# Fitting a nanobody to a TetR/AcrR family regulator

How does a protein grip a surface where charged, polar and greasy side chains lie side by side? Covering a nonpolar patch releases water and usually pays, but covering a polar group costs energy unless the binder offers it a new partner. That is the problem posed by a stretch of helices and loops on our target, an Actinomycetes protein containing the C-terminal ligand-binding domain of a TetR/AcrR family transcriptional regulator.

The target sequence: MNADAAPSPRPRRGRRRDESKDVAALEAALKLLATEGLAGFSMDRVAAAAGISKVTMYTRWPSKTELIGAALNHLQVDHVPAPTGNVRDDLVAHLEAMRVQYEESGGMGIVGNCLADEPSSGELLAIVRRSTLLPRRAHFAQVLHAGIGRGELSPDLDVERATSMLVGQLYADHLAGLEVCPGWAEAVVDGALAGLAPRA

The starting binder, a nanobody (VHH) of 117 residues: QVQLQESGGGLVQAGGSLRLSCAASGSIDSFDLNGWYRQAPGKQRELVAVIYLDVPLSADSVKGRFTISRDNAKNTVYLQMDSLRPEDTAVYYCNALISKGSNQQYWGQGTQVTVSS

The two are predicted to dock like this:
């Protein structure tokens, strides 16, 4: 018998369509944050861009702050590469994943708008820091700690500085207008680890 | 000189809970990063959880069951261990890193956790 039998649609696909509207709202919110910042962000604009009613949106997210938090959580910063047990390879994978996520989500625009907002309120930066920036740094720190625990890295390694060097390169290169070429993540990791190795 | 002292270990039935404490003898304000590690007999030491600038993370092997936390007022780091399994049996060590000034890492002496089936 051939593969002629097609499965019929099931009610479970209806539930996924409902979640699809939620995702559309969160992605629209991220895009507005990246392109227009907090000043251009409104619940009405998100609802319009996502094709949902304002009433439906307030039922899901009762406030602008809750919608922004949900949108940032949708970036799934905690969805990290599977550990290989090698600290260099794991740092490279995490850094490459960060680079890709920033490219796909407009992350540089979001960070830029956080900085622009900071002199007047700092509200956007506080939300973004809590929802994405600090969790990302914690993931790098966890990889470095695991490497220290396995004896792959010196226990004298300055983990906070290493984390800043790893994360910071993406921002610095972007601001300088430098293109990220193949091997970029490896070079960043190798430089950070070599530069912070104990010298006695 | 900072000293770390673990407590709260012991014998517990599978499915049970324990809360480990790690008290610091110096100012914990200078610790940017705290961790819990464990080592079972014949195994390598492995990271269990870390807390970085008040952001807690648990290793994949214990995610959803173990939670690290910190109380700066008490100079104490905690590891809440729920839904314990026999494979969680190990000596648990707390760790603290100071990145300001001296780049020093501190370890506790360890506390035994034994989970019986």
């Amino acid at each position: 018998m051939n593969a002629d039998a097609a499965p019929s649609p099931r009610p479970r696909r209806g539930r996924r369509r409902d979640e699809s509207k939620d995702v559309a709202a969160l992605e629209a919110a991220l895009k507005l944050l990246a392109t227009e910042g907090l000043a251009g962000f409104s619940m009405d604009r998100v609802a319009a861009a996502a094709g949902i009613s304002k009433v439906t949106m307030y039922t899901r997210w009762p406030s602008k702050t809750e919608l922004i938090g949900a949108a940032l959580n949708h970036l799934q910063v905690d969805h990290v590469p599977a550990p290989t047990g090698n600290v260099r390879d794991d740092l490279v994978a995490h850094l490459e994943a960060m680079r890709v996520q920033y490219e796909e989500s407009g992350g540089m625009g979001i960070v830029g708008n956080c900085l622009a907002d900071e002199p007047s309120s700092g509200e956007l930066l506080a939300i973004v820091r809590r929802s994405t920036l600090l969790p990302r740094r914690a993931h790098f720190a966890q990889v470095l700690h695991a490497g220290i625990g396995r004896g792959e890295l010196s226990p004298d390694l300055d983990v906070e500085r290493a984390t800043s060097m790893l994360v910071g390169q993406l921002y610095a290169d972007h601001l300088a207008g430098l293109e990220v070429c193949p091997g970029w993540a490896e070079a960043v990791v190798d430089g950070a680890l070599a530069g912070l190795a104990p010298r006695a | 000189q900072v000293q770390l002292q673990e407590s709260g270990g012991g014998l517990v039935q599978a499915g049970g809970s324990l809360r480990l404490s790690c008290a610091a003898s110096g100012s914990i304000d200078s610790f940017d990063l705290n961790g819990w590690y464990r080592q079972a007999p014949g195994k390598q030491r492995e990271l269990v959880a870390v807390i970085y600038l008040d952001v807690p993370l648990s290793a994949d092997s214990v995610k959803g069951r173990f939670t690290i936390s910190r109380d700066n007022a008490k100079n104490t780091v905690y590891l809440q261990m729920d839904s314990l399994r026999p494979e969680d049996t190990a000596v648990y060590y707390c760790n603290a890193l100071i990145s300001k000034g001296s780049n020093q890492q501190y370890w506790g002496q360890g506390t035994q956790v034994t989970v019986s089936s």

Every structure here is computed, and every verdict on binding is a prediction from a modelled interface, not a measurement. Residues are numbered sequentially along each chain, not by an antibody scheme. Each trial makes a mutation in the reference, meaning the best design so far. At first that is the starting nanobody, which cannot be placed on the target with confidence.

## CDR3 and the far end of CDR2

Is p.Asn103Asp, in the binder's CDR3, beneficial, detrimental or neutral? Detrimental, by prediction. The mutation keeps the side chain's shape but turns a neutral amide into a negative carboxylate. Neither version has a reliable pose, so we cannot blame a particular contact.

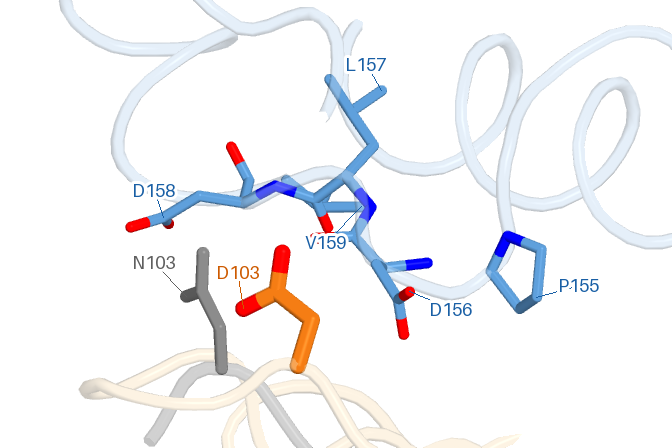
The site of p.Asn103Asp, with the old side chain in gray, the new one in orange, and target residues Pro155 through Val159 in blue. Each close-up shows one of several predicted models, with close polar atoms joined by dashes; the text follows the consensus of the predictions, so the two can differ.

If we make p.Pro56Gly in CDR2, do we lose predicted affinity? No, it stays about the same. Glycine frees a backbone that proline restrains, yet the nanobody still finds no definite position, and we keep the proline.

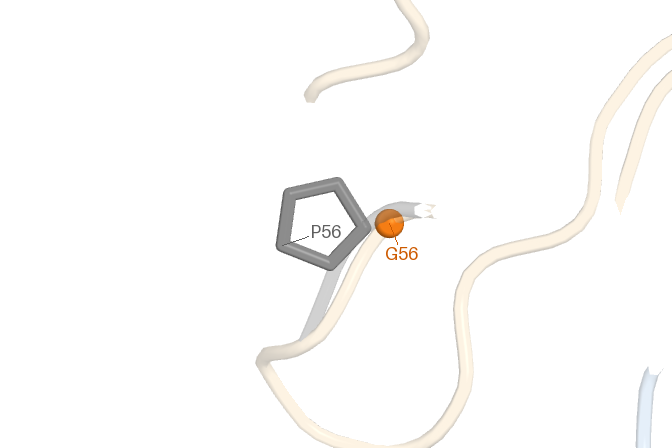
The site of p.Pro56Gly, with no target residue near enough to be drawn.

Might p.Leu57Asn, one residue along, be expected to bind more poorly? Yes, poorer binding is expected. A hydrophobic side chain gives way to a polar one of similar size. Perhaps nonpolar surface is useful here, but both placements are too uncertain to show it.

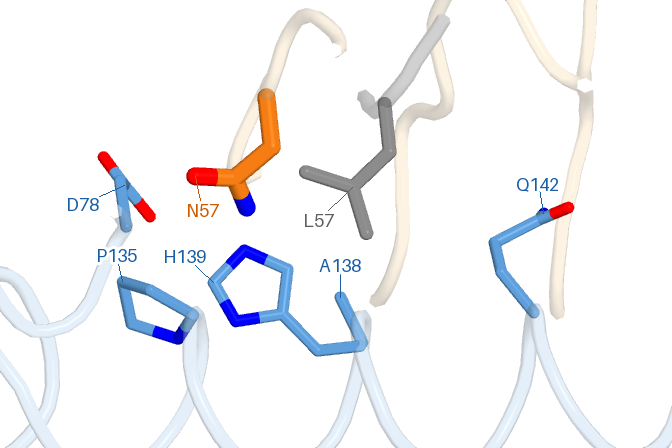
The mutation p.Leu57Asn beside target Asp78, Pro135, Ala138, His139 and Gln142.

Which word fits p.Leu57His: beneficial, detrimental or neutral? The prediction is detrimental. Again there is no trustworthy pose to read. Still, an amide and an imidazole ring both fall short of leucine, which suggests that this position prefers a hydrocarbon.

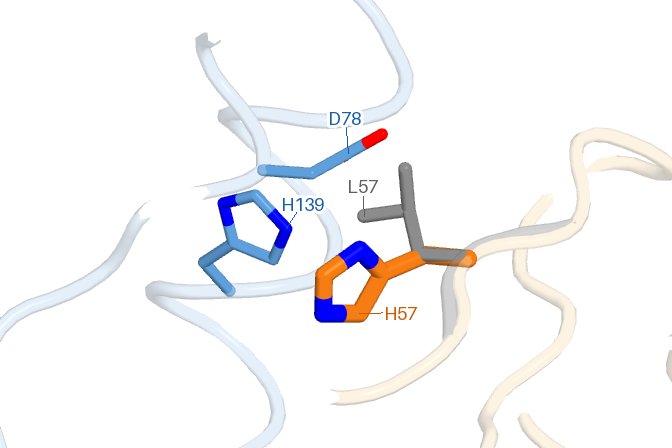
The mutation p.Leu57His near target Asp78 and His139, with the old binder laid onto the new pose.

Does p.Leu97His, in CDR3, cost us predicted affinity? No, it is roughly kept. The same exchange that hurts at position 57 makes little difference here, and with the binder still unplaced, no contact tells us why. Leu97 stays.

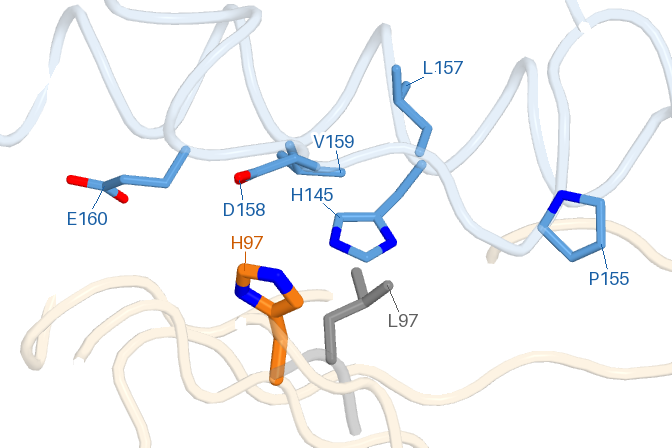
The mutation p.Leu97His among target His145, Pro155 and Leu157 through Glu160.

## Binder positions 52 and 33

Should we expect weaker binding from p.Tyr52Ile in CDR2? Yes, it is predicted to be weaker. Isoleucine remains hydrophobic but gives up both the aromatic ring and the hydroxyl. Without a dependable pose, we cannot separate those losses.

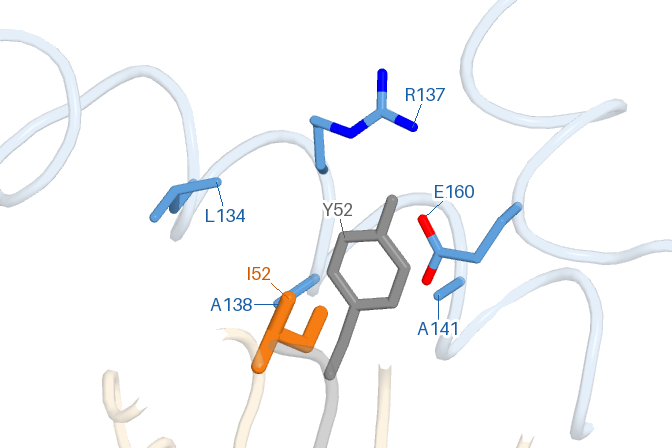
The mutation p.Tyr52Ile with target Leu134, Arg137, Ala138, Ala141 and Glu160.

Would you call p.Tyr52Pro helpful, harmful or neutral? It is computed to be harmful. Proline also removes the phenol, and it constrains the backbone as well. The binder's position remains unresolved, and the starting design is still the reference.

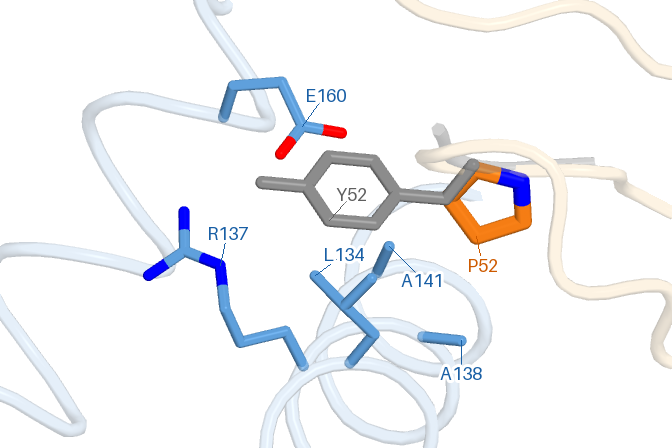
The mutation p.Tyr52Pro with target Leu134, Arg137, Ala138, Ala141 and Glu160.

If we make p.Leu33Ser in CDR1, does predicted affinity fall? No, it rises greatly. The nanobody now takes a well-defined pose, in which its Ser33 rests against target His145 and forms a hydrogen bond with it. A plausible reading is that a short polar side chain can partner the imidazole, whereas leucine brings bulk and no hydrogen-bonding group. This variant becomes the reference.

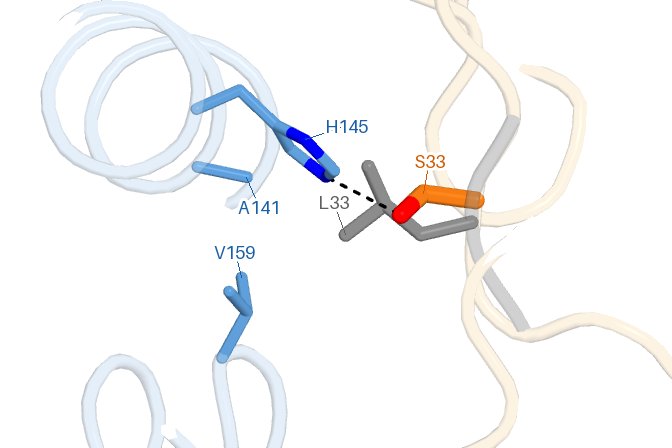
The mutation p.Leu33Ser beside target Ala141, His145 and Val159.

Might p.Tyr52Thr be expected to bind more poorly than this reference? Yes, far poorer binding is expected. The binder's Tyr52 hydrogen-bonds to target Arg137 and lies across Arg137, Ala138 and Ala141. Alanines leave a low, nonpolar stretch on a helix, a good bed for a flat ring. Threonine has a hydroxyl too, but is probably too short to span that stretch, and the defined pose disappears.

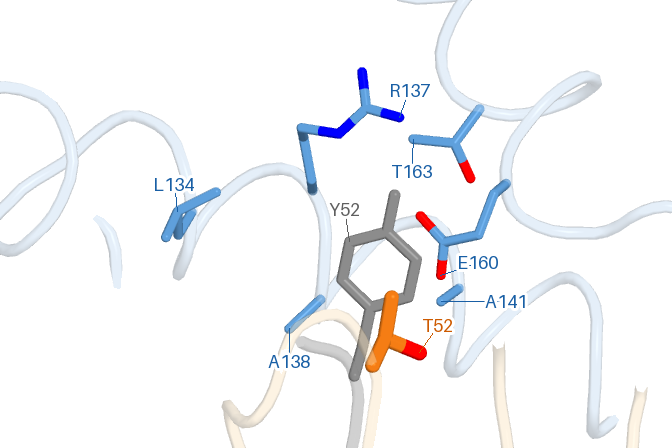
The mutation p.Tyr52Thr with target Leu134, Arg137, Ala138, Ala141, Glu160 and Thr163.

Is p.Ser33Gln a gain, a loss or neither? A large predicted loss. Serine's hydrogen bond and close contact with target His145 give way to a complex that can no longer be modelled reliably. Glutamine can form hydrogen bonds, so polarity alone seems insufficient. Taken with leucine, it points to limited room at position 33.

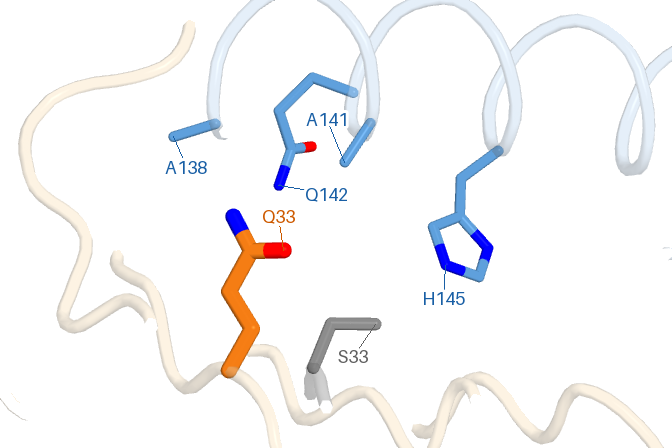
The mutation p.Ser33Gln beside target Ala138, Ala141, Gln142 and His145.

## Along CDR2

Do we give up predicted affinity with p.Leu53Tyr? No, we gain a great deal. The binder's Leu53 touches target Leu134, whereas Tyr53 leans on target Glu160 and hydrogen-bonds to it. A phenolic hydroxyl is a good donor for a carboxylate, something leucine cannot offer.

Elsewhere, framework Trp107 of the binder gains contact with target Ile148, while Ser33 loses its packing against target His145 but keeps the hydrogen bond. The benefit may therefore come partly from a small shift of the whole nanobody. We carry p.Leu33Ser + p.Leu53Tyr forward as the reference.

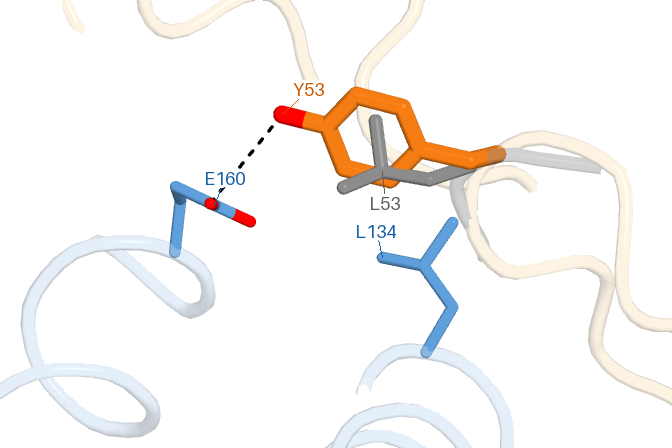
The mutation p.Leu53Tyr with target Leu134 and Glu160.

Would you expect the p.Val50Ala variant to hold the target less well? Yes, much less well, according to the prediction. The binder's Val50 sits against target Gln142 and His145, and with alanine no convincing pose remains. Even polar side chains offer surfaces to pack against, and removing two methyl groups probably leaves a gap beside these.

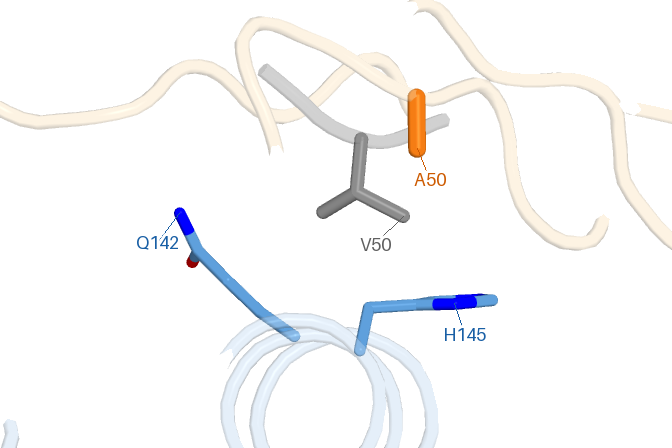
The mutation p.Val50Ala beside target Gln142 and His145.

How should we class p.Val55Tyr: beneficial, detrimental or neutral? About neutral, as computed. Valine contacts target Leu134, Pro135 and Ala138. Tyrosine keeps the latter two, gives up Leu134 and reaches target Asp78 with a hydrogen bond. The gain and loss appear to cancel, so a new hydrogen bond need not mean a better design. The reference keeps Val55.

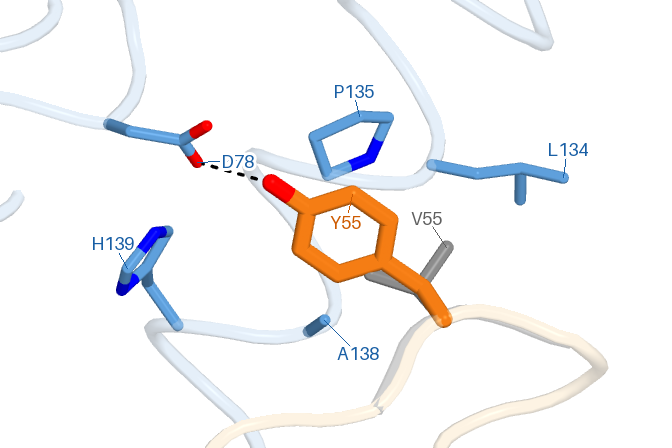
The mutation p.Val55Tyr among target Asp78, Leu134, Pro135, Ala138 and His139.

If we make p.Tyr52Phe, do we lose modelled affinity? Yes, it falls steeply. In the current reference, Tyr52 hydrogen-bonds to both Arg137 and Glu160 of the target, while nestling against them and against Ala138 and Ala141. Phenylalanine keeps all that packing and adds target Val159, but makes neither bond.

The binder's Tyr53 picks up a hydrogen bond and contact with Arg137, and its Val55 leaves target Leu134. Since the mutation removes only a hydroxyl, the likely lesson is that a ring covering these charged groups must also give them a polar partner.

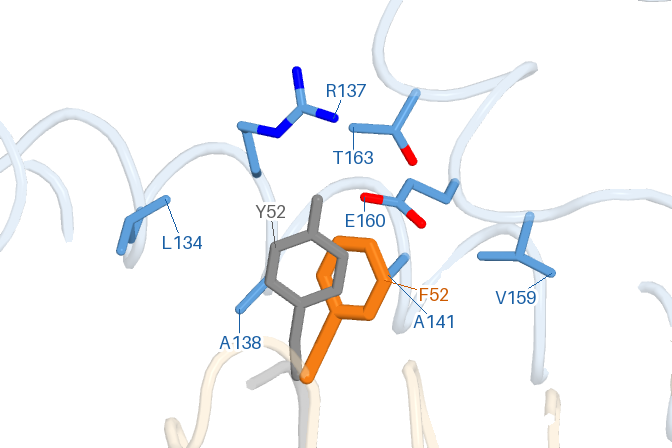
The mutation p.Tyr52Phe with target residues including Arg137, Ala138, Ala141, Val159 and Glu160.

Might p.Tyr52Arg be expected to weaken binding? Yes, and the predicted drop is large. Arginine forms a salt bridge with target Glu160, but gives up tyrosine's packing and its bond to target Arg137. The binder's Tyr53 now engages Arg137 and Ala138, and a close approach of like charges between binder Asp32 and Glu160 disappears.

However, binder Val55 and Trp107 lose their contacts with target Leu134 and Ile148, respectively. Better charge pairing with Glu160 apparently cannot repay the loss of fit.

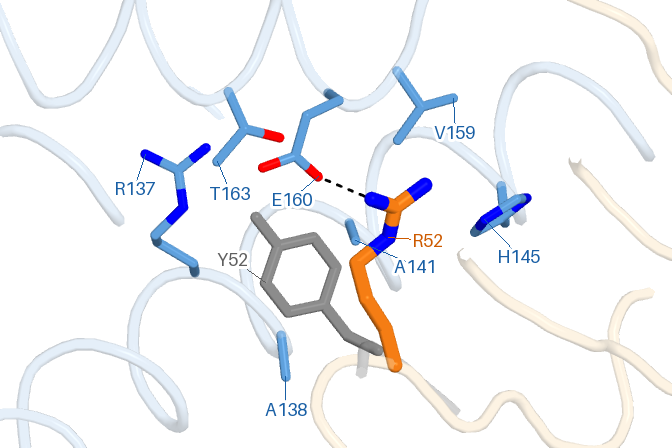
The mutation p.Tyr52Arg with target residues including Arg137, Ala138, Ala141, His145 and Glu160.

Does p.Tyr52Gln help, hurt or change nothing? It is predicted to hurt, though less severely than phenylalanine or arginine. Glutamine hydrogen-bonds to target His145 and Glu160 but lacks the ring's packing. Once more, binder Tyr53 engages target Arg137 and Ala138, and binder Asp32 no longer crowds Glu160.

Meanwhile, Ser33 and framework Tyr37 of the binder both lose their hydrogen bonds to His145, so the new bond may simply displace existing ones. Of the residues tried at position 52, only tyrosine combines a flat ring with a polar tip, which could explain why it stays.

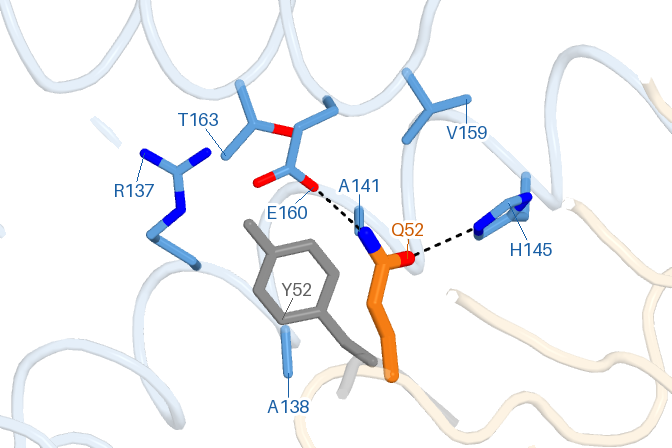
The mutation p.Tyr52Gln with target residues including Arg137, Ala141, His145, Val159 and Glu160.

## CDR1 opposite target His145

If we make p.Ser33Asp, is predicted affinity lost? No, it improves. Aspartate keeps the hydrogen bond to target His145 and adds packing against His145 and Val159. It seems to fill the space better than serine while remaining polar, unlike leucine, and shorter than glutamine.

The neighbours adjust too. Binder Tyr37 gains contact with target Ile148, binder Leu97 trades target Val159 for Asp158 and Glu160, and binder Asp32 no longer sits close to the like charge of Glu160. Any of these changes may contribute, and the mutation is kept.

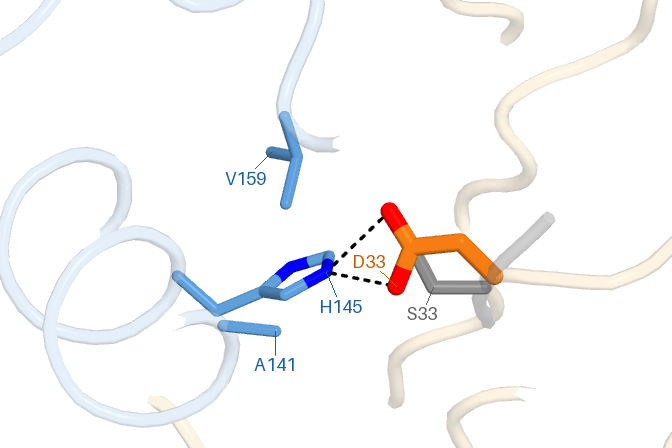
The mutation p.Ser33Asp beside target Ala141, His145 and Val159.

## The whole interface

The best design overall is p.Leu33Asp + p.Leu53Tyr. It is predicted to bind far better than the start, and its interface is modelled with confidence.

Its sequence: QVQLQESGGGLVQAGGSLRLSCAASGSIDSFDDNGWYRQAPGKQRELVAVIYYDVPLSADSVKGRFTISRDNAKNTVYLQMDSLRPEDTAVYYCNALISKGSNQQYWGQGTQVTVSS

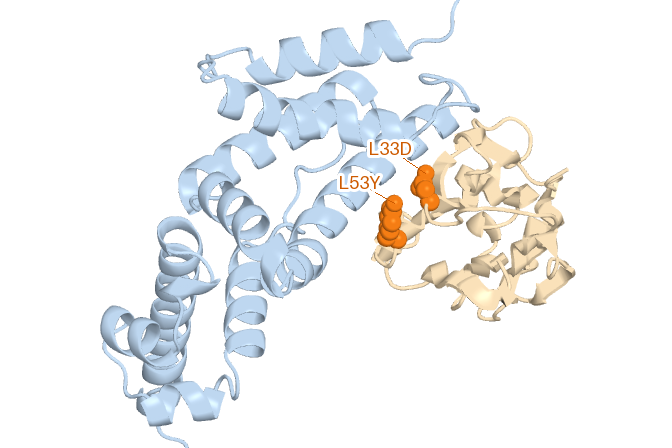
The final complex, with the target in pale blue, the binder in pale orange, and the side chains changed by p.Leu33Asp + p.Leu53Tyr as orange spheres.

So what does this target want from a binder? Around target His145, the predictions favor a short hydrogen-bonding residue at binder position 33, aspartate ahead of serine, together with the bulk of Val50. Between target Arg137 and Glu160, they favor tyrosine at 52, apparently for both ring and hydroxyl. They also favor tyrosine over leucine at 53, although in the final model it rests on target Leu134 without the bond to Glu160, so that bond is an uncertain explanation of its value.

Nonpolar side chains cover more of the helix: binder Val55 meets target Leu134, Pro135 and Ala138, and binder Leu57 meets Ala138, His139 and Gln142. At the target's acidic loop, neutral Asn103 of the binder hydrogen-bonds to Asp158, which suggests in hindsight that an aspartate there is repelled. The binder's Tyr37, Gln44, Gln105 and Trp107 add hydrogen bonds to the target's backbone, though no trial tests them.

The predictions argue against leucine or glutamine at 33, a smaller residue at 50, polar replacements at 57, a negative charge at 103, and every substitute tried for Tyr52. On this mixed surface, they favor side chains that fit closely while giving the polar groups they cover a partner.